Shaping a minibinder against Endoribonuclease L-PSP

The starting design is a 94-residue helical minibinder that lays its second helix across a largely helical face of the target, Endoribonuclease L-PSP.

Target: MERTAVNPWDWSIKLGYNQAETIGGTTRQVVCAGQTAMDEEGNPQHPGDMRAQISLALDNLEAVLKAAEMDLSNVIKLGVYATDVDEALKNFDLMGMRFGQHQVAPPMTLLGVTRLAIPGLLFEIEATAAA

Starting binder: GELEELLEEFREEMEEFIKYVAKKGEEKGIPNAENLVRVAVGMALYVFYLKLYGELNSIPGLSEEEKVEIAEEHIEEFEKEMEKFEKKVEKAAQ

Backbone model:
Amino acid sequence: MERTAVNPWDWSIKLGYNQAETIGGTTRQVVCAGQTAMDEEGNPQHPGDMRAQISLALDNLEAVLKAAEMDLSNVIKLGVYATDVDEALKNFDLMGMRFGQHQVAPPMTLLGVTRLAIPGLLFEIEATAAA
Amino acid sequence: GELEELLEEFREEMEEFIKYVAKKGEEKGIPNAENLVRVAVGMALYVFYLKLYGELNSIPGLSEEEKVEIAEEHIEEFEKEMEKFEKKVEKAAQ
């Protein structure tokens, strides 16, 4: 799989992301459902705790990718949704650690939402991955 | 060496970014300058992790464990410097 950064302007590079990436030489894709702070039985965890919810949502994303024989290095696009964007961004070091360790900075859309589908959830992350 | 120089340049850029965000928050009449600085620090840490691992991954011969150890040391130092800056901004906002 080849990734090529595409930046018609450069202001986002210092914010840690490219405006686009071209993806080539892939043989399969995994389109993930949004991952949240749910345990293995489908019960929401860590009410009121954005940092713990981000951590668990990332654990769940990695588990889904692992089940598809991939990891975070295969992620080509992120959608990120938070009920409080400021609280999510204050804890974005967790995102930097995970994706940095896997040497990827996939294009990302981060949005604030009124609520997530299940009460008590604060953070949701969906990924598209390729190999 | 070269790693330390690149990280110092990046640290300086992130301090300017955080100052910019704090100033823009105050210009809009938002009384939460402390909150905006904390947001900017979180974004700076995100970018710092990405840059730090990018540089470490370009160094031949480092194990994954060594990369994590080196990264954690630099992250701790960066976090301490950001905390000092947060406190200065909090005092100035009083």

Near one end of that helix, binder N35 hydrogen bonds to target D86 and K90. In the middle, binder Y46, Y49 and L50 cover the target's surface from F92 to F99, and farther along, binder Y53 and N57 reach target Q101 and Q103. Every structure and ranking here comes from computer prediction, with nothing measured at the bench.

Q: Binder N35 bonds to target D86 and K90, Y46 rests on target F92, M95 and G96, and V47 touches target L15. What does N35E/Y46Q/V47Y do?

A: It ranks far worse than the start, with no reliable placement on the target. Losing a ring from a nonpolar patch could be responsible, as could an acid near target D86 or crowding at target L15.

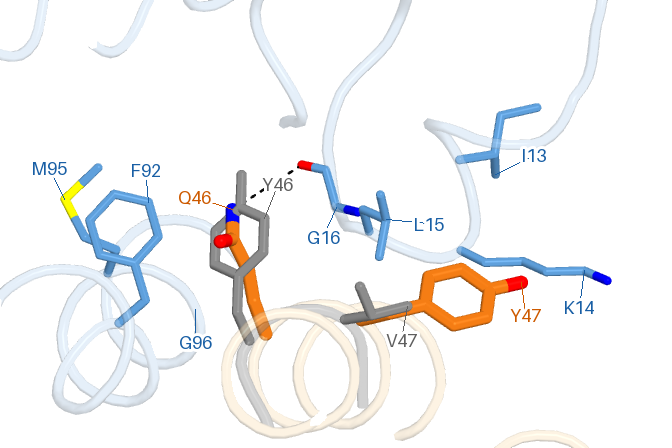
Y46Q and V47Y near target L15, F92, M95 and G96, with old side chains gray, new ones orange and target residues blue. Only one of the repeated predictions is pictured each time, with dashes for its possible hydrogen bonds; the text follows the consensus of the predictions, so the two can differ.

Q: Binder Y49 lies against target D93, G96 and M97. How does Y49V fare?

A: This variant ranks better and becomes the current lead. Valine keeps the same neighbors while the binder shifts, bringing its M43 to target L15 and breaking its N35 bond to target K90. The smaller side chain may let the helix settle differently.

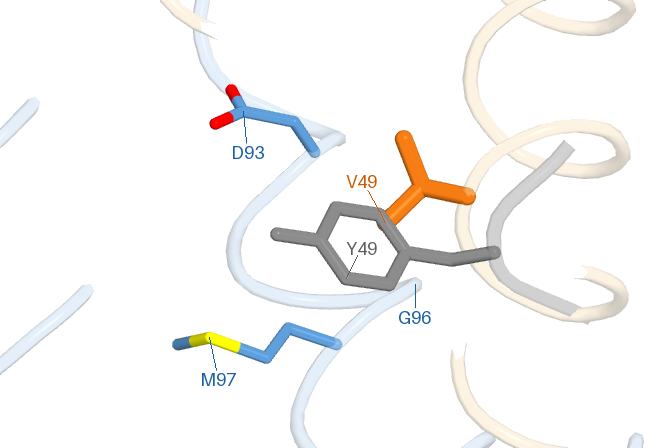
Y49V beside target D93, G96 and M97.

Q: In the current lead, binder R38 touches target D86, Y46 meets target F92, M95, G96 and M108, and Y53 meets target M97, G100 and Q101. What about R38Y/Y46V/Y53W?

A: The result ranks far worse, and the complex cannot be modelled with confidence. Valine probably fills too little of the tyrosine's space, though the other swaps may contribute.

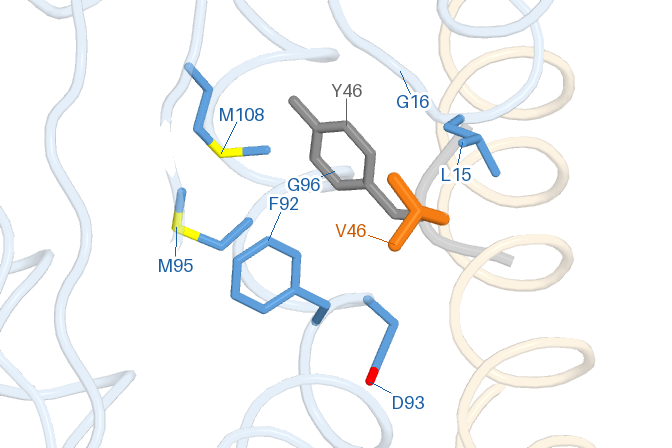
Y46V near target F92, M95, G96 and M108.

Q: Binder G25 and F85, in the first and third helices, have no lasting hold on the target, while V49 touches target D93, G96 and M97. Where does G25A/V49Y/F85L land?

A: It ranks better, and all three swaps pass into the current lead. Y49 has its old neighbors, and binder N35 and R38 recover target K90. Since position 49 is back where it began, the gain over the start belongs to G25A/F85L as a pair. Neither new residue engages the target, so they may help the fold; alanine generally suits a helix better than glycine.

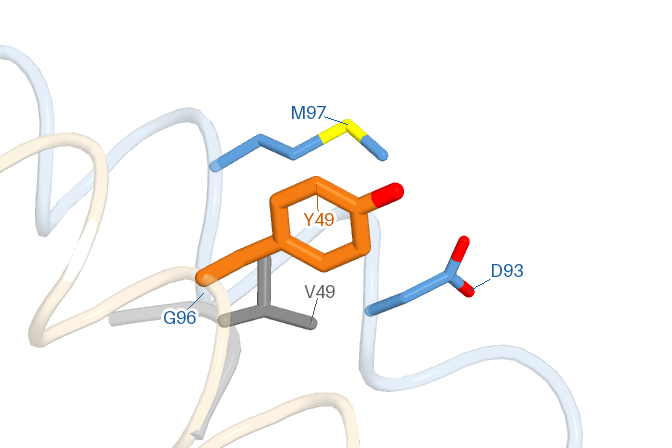
V49Y beside target D93, G96 and M97.

Q: Binder L50 sits among target G16, G96, F99 and A105. What happens with L50R?

A: Arginine ranks far worse. It bonds to the backbone of target G16 but leaves G96 and F99, and the backbone bond from binder G54 to target G100 disappears. A charged group seems a poor trade for leucine's nonpolar fit.

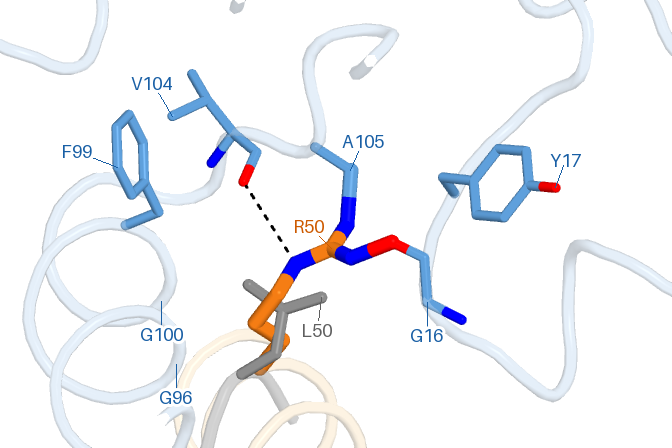
L50R among target G16, G96, F99 and A105.

Q: Binder Y46 covers target G16, F92, M95 and G96. How does Y46H compare?

A: It ranks far worse. Histidine bonds to the backbone of target F92 and G96 but no longer reaches G16, and binder G54 and N57 lose their backbone bonds to the target. The site likely prefers a larger, less polar ring.

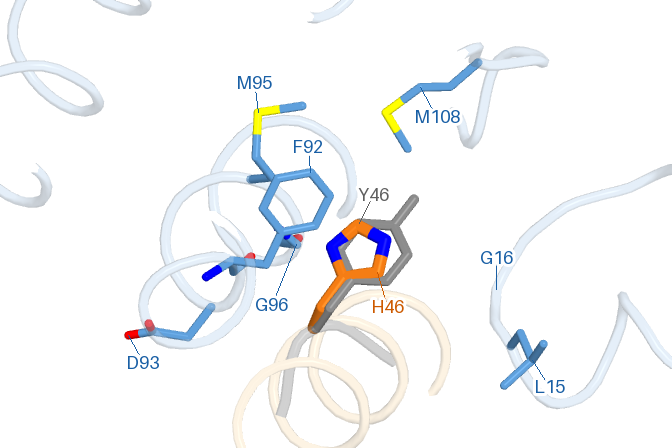
Y46H near target G16, F92, M95 and G96.

Q: Return to binder L50, among target G16, G96, F99 and A105. What comes of L50W?

A: Tryptophan ranks worse. It trades target G16 for G100 and V104, bonding to the V104 backbone, while binder N57 loses target Q103. Its bulk may push that end of the helix out of position.

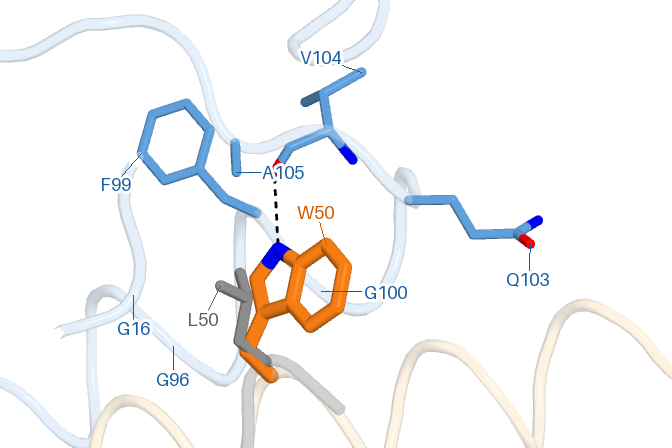
L50W near target G16, F99, G100, V104 and A105.

Q: Binder N35 hydrogen bonds to both target D86 and K90. What is the effect of N35K?

A: The variant ranks worse. Lysine forms a salt bridge with target D86 but gives up K90. A neutral amide can partner an acid and a base together, which may be why it does better here.

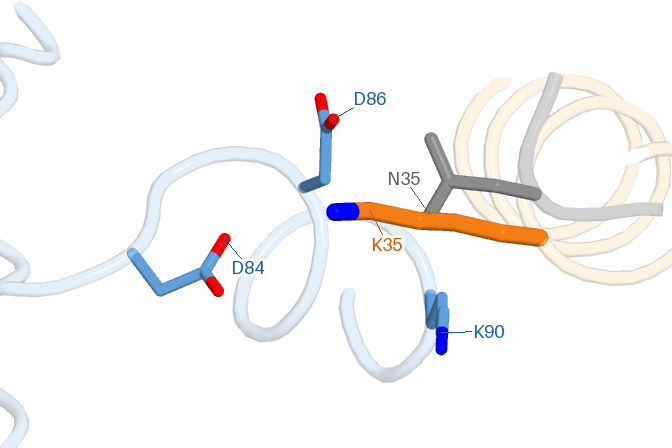
N35K near target D86 and K90.

Q: Binder R38 leans on target K90, V39 meets target D86, L89 and K90, and G42 only grazes target L89, K90, F92 and D93. How does R38M/V39I/G42A rank?

A: Far worse. Binder M38 and A42 touch target K90, but I39 leaves it, and binder M43 loses target L89. Added bulk at 39 or 42 may lift the helix, although no single swap can be blamed.

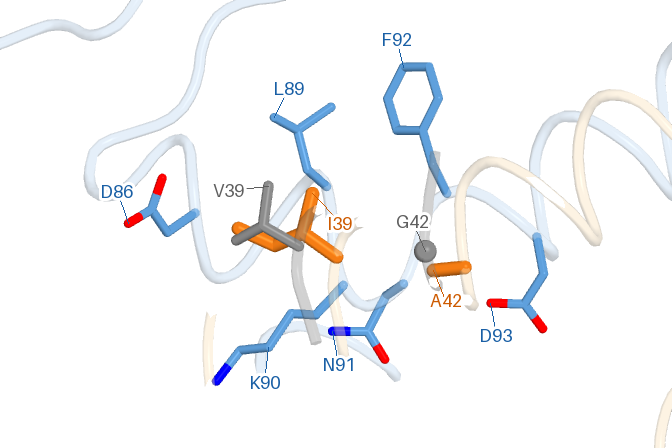
V39I and G42A near target D86, L89, K90 and D93.

Q: Binder L45 just brushes target D93. What does L45F bring?

A: It ranks far worse. The ring finds no stable partner on the target, and binder N35 loses its bonds to target D86 and K90 as binder R38 turns to D86. The harm appears indirect, perhaps through a change in how the helix sits.

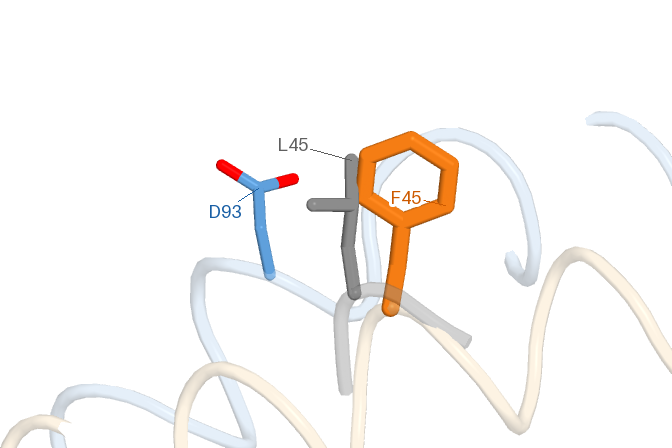
L45F near target D93.

Q: Binder V39 meets target D86, L89 and K90, L45 skims target D93, and Y46 covers target G16, F92, M95 and G96. What follows from V39I/L45H/Y46V?

A: This combination ranks far worse and yields no trustworthy docked structure. Losing the ring at 46 is again a plausible cause, but it is not tested alone.

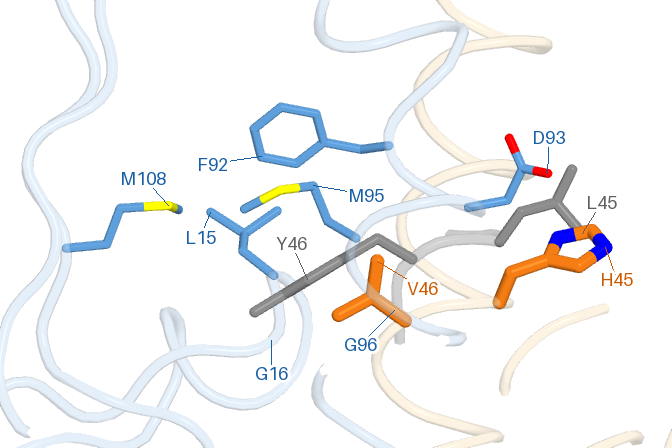
Y46V and L45H near target F92, D93, M95 and G96.

Q: Binder N57 touches target Q101 and Q103, with a backbone hydrogen bond to Q103. Where does N57Q come out?

A: It ranks about level, so the current lead keeps asparagine. Glutamine retains only the contact with target Q103, suggesting that this edge tolerates either amide.

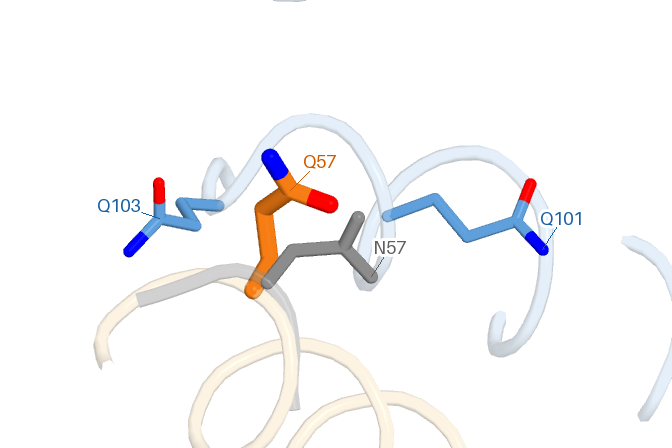
N57Q beside target Q101 and Q103.

Q: Binder Y53 lies over target M97, G100 and Q101. What does Y53F change?

A: The ranking is essentially unchanged, and tyrosine stays. Phenylalanine keeps the same neighbors, so the hydroxyl seems to add little to the ring.

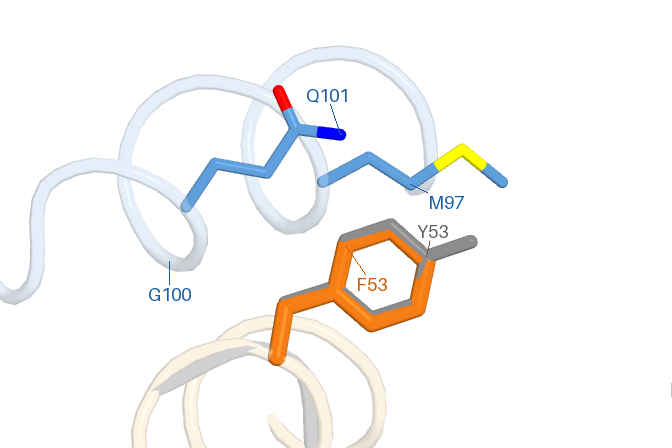
Y53F beside target M97, G100 and Q101.

Q: Binder N32 in a loop, E55 in the second helix and L85 in the third all lack a consistent target partner. How does N32D/E55H/L85F do?

A: It ranks far worse. The new residues also stay clear of the target, yet binder G54 loses its bond to target G100, and binder E79 comes near the like-charged target D93. An effect through the fold is possible, but the contacts do not reveal which swap matters.

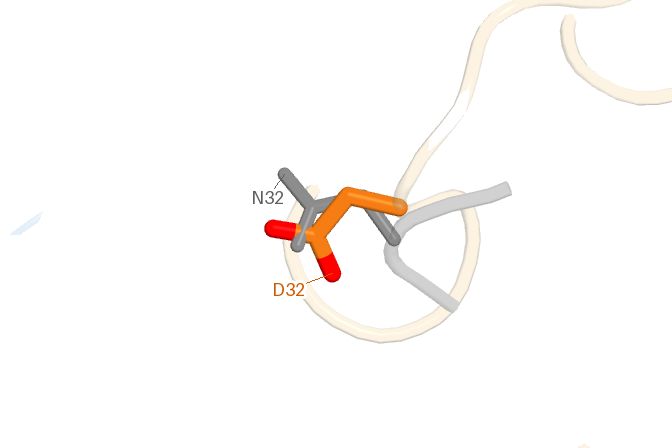
N32D, with no target residue close enough to draw.

Q: Binder L50 meets target G16, G96, F99 and A105, Y53 meets target M97, G100 and Q101, and G54 bonds backbone to backbone with target G100. What about L50F/Y53F/G54L?

A: Together they rank worse. Binder F50 trades target G16 for G100 and V104, as tryptophan does, while F53 keeps its neighbors and L54 keeps its bond and adds target Q103. Since Y53F alone is neutral, suspicion falls on the bulk at 50 or 54.

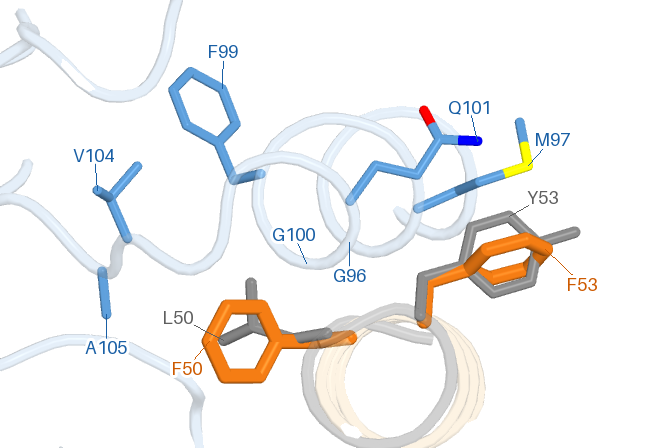
L50F and Y53F near target M97, F99, G100 and V104.

Q: Binder V39 touches target D86, L89 and K90, L50 touches target G16, G96, F99 and A105, and S58 hardly reaches target Q103. What happens with V39Y/L50Q/S58Q?

A: The variant ranks far worse. Binder Y39 keeps only target L89, and N35 loses its bonds. Binder Q50 bonds to the target's V104 backbone but abandons G16, F99 and A105, while Q58 meets target Q103. Crowding at 39 and polarity at 50 may both hurt.

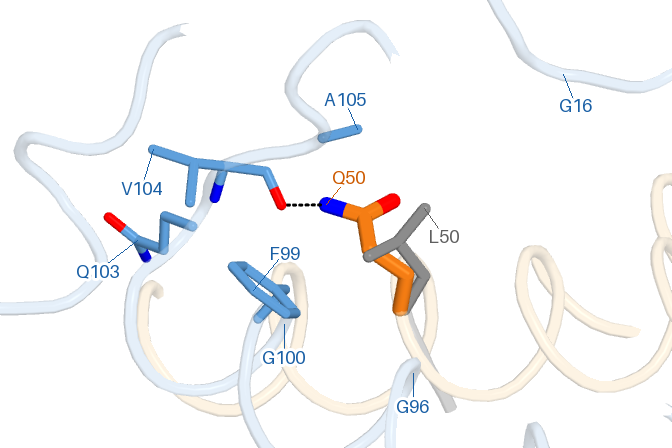
L50Q near target G96, F99, G100 and V104.

Q: Binder V39 meets target D86, L89 and K90, Y46 meets target G16, F92, M95 and G96, and Y53 meets target M97, G100 and Q101. How does V39F/Y46F/Y53L fare?

A: It ranks far worse. Binder F39 trades target D86 and K90 for L15, F46 trades target G16 for M108, and L53 loses target M97. Binder N35 loses its bonds, as with tyrosine at 39, hinting that a ring there displaces this end, though the swaps cannot be separated.

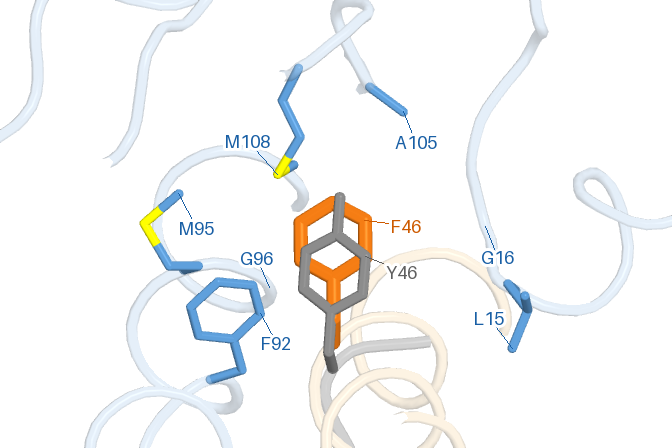
Y46F near target G16, F92, M95, G96 and M108.

Q: Binder G42 makes only glancing contact with target L89, K90, F92 and D93. What does G42S do?

A: Serine ranks far worse, although it touches target K90 and bonds to its backbone. No lost contact explains this; the helix may pass too close for even a small side chain.

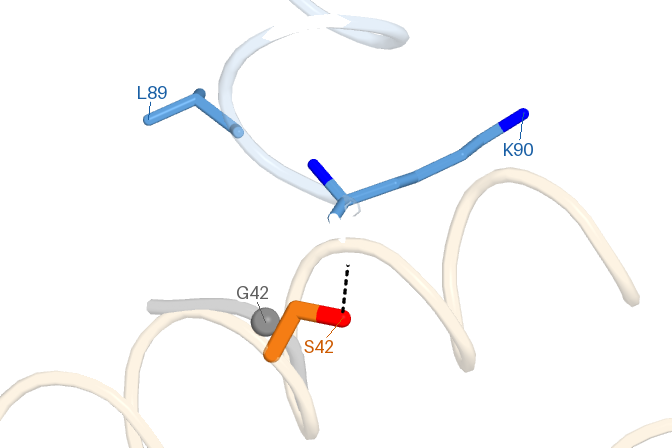
G42S beside target L89 and K90.

The best design overall is the G25A/V49Y/F85L variant, which differs from the start only by G25A/F85L. It ranks far better than the start, and its interface is predicted with confidence.

Final binder: GELEELLEEFREEMEEFIKYVAKKAEEKGIPNAENLVRVAVGMALYVFYLKLYGELNSIPGLSEEEKVEIAEEHIEEFEKEMEKLEKKVEKAAQ

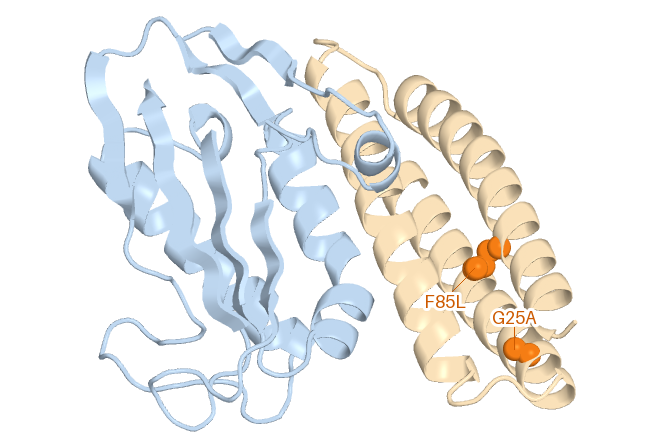
The final complex, with the target pale blue, the binder pale orange and side chains that differ from the start as orange spheres.

What, then, does this target want? The predictions favor a closely fitting helix centered on binder Y46, a large ring over target F92, M95 and G96, and binder L50, a medium nonpolar side chain between target G16 and F99. At one end they favor the neutral amide of binder N35 between target D86 and K90, with a compact V39 and glycine at 42. At the other, binder G54 bonds to the backbone of target G100, position 53 takes tyrosine or phenylalanine, and 57 takes either amide. Binder position 49 works with tyrosine, and with valine in the starting background. Away from the target, binder A25 and L85 are favored together.

The predictions argue against charge or large rings at binder position 50, histidine at 46, lysine at 35, phenylalanine at 45 and serine at 42, and less directly against bulk at 39. In these models, a new hydrogen bond or salt bridge does not make up for a poorer fit.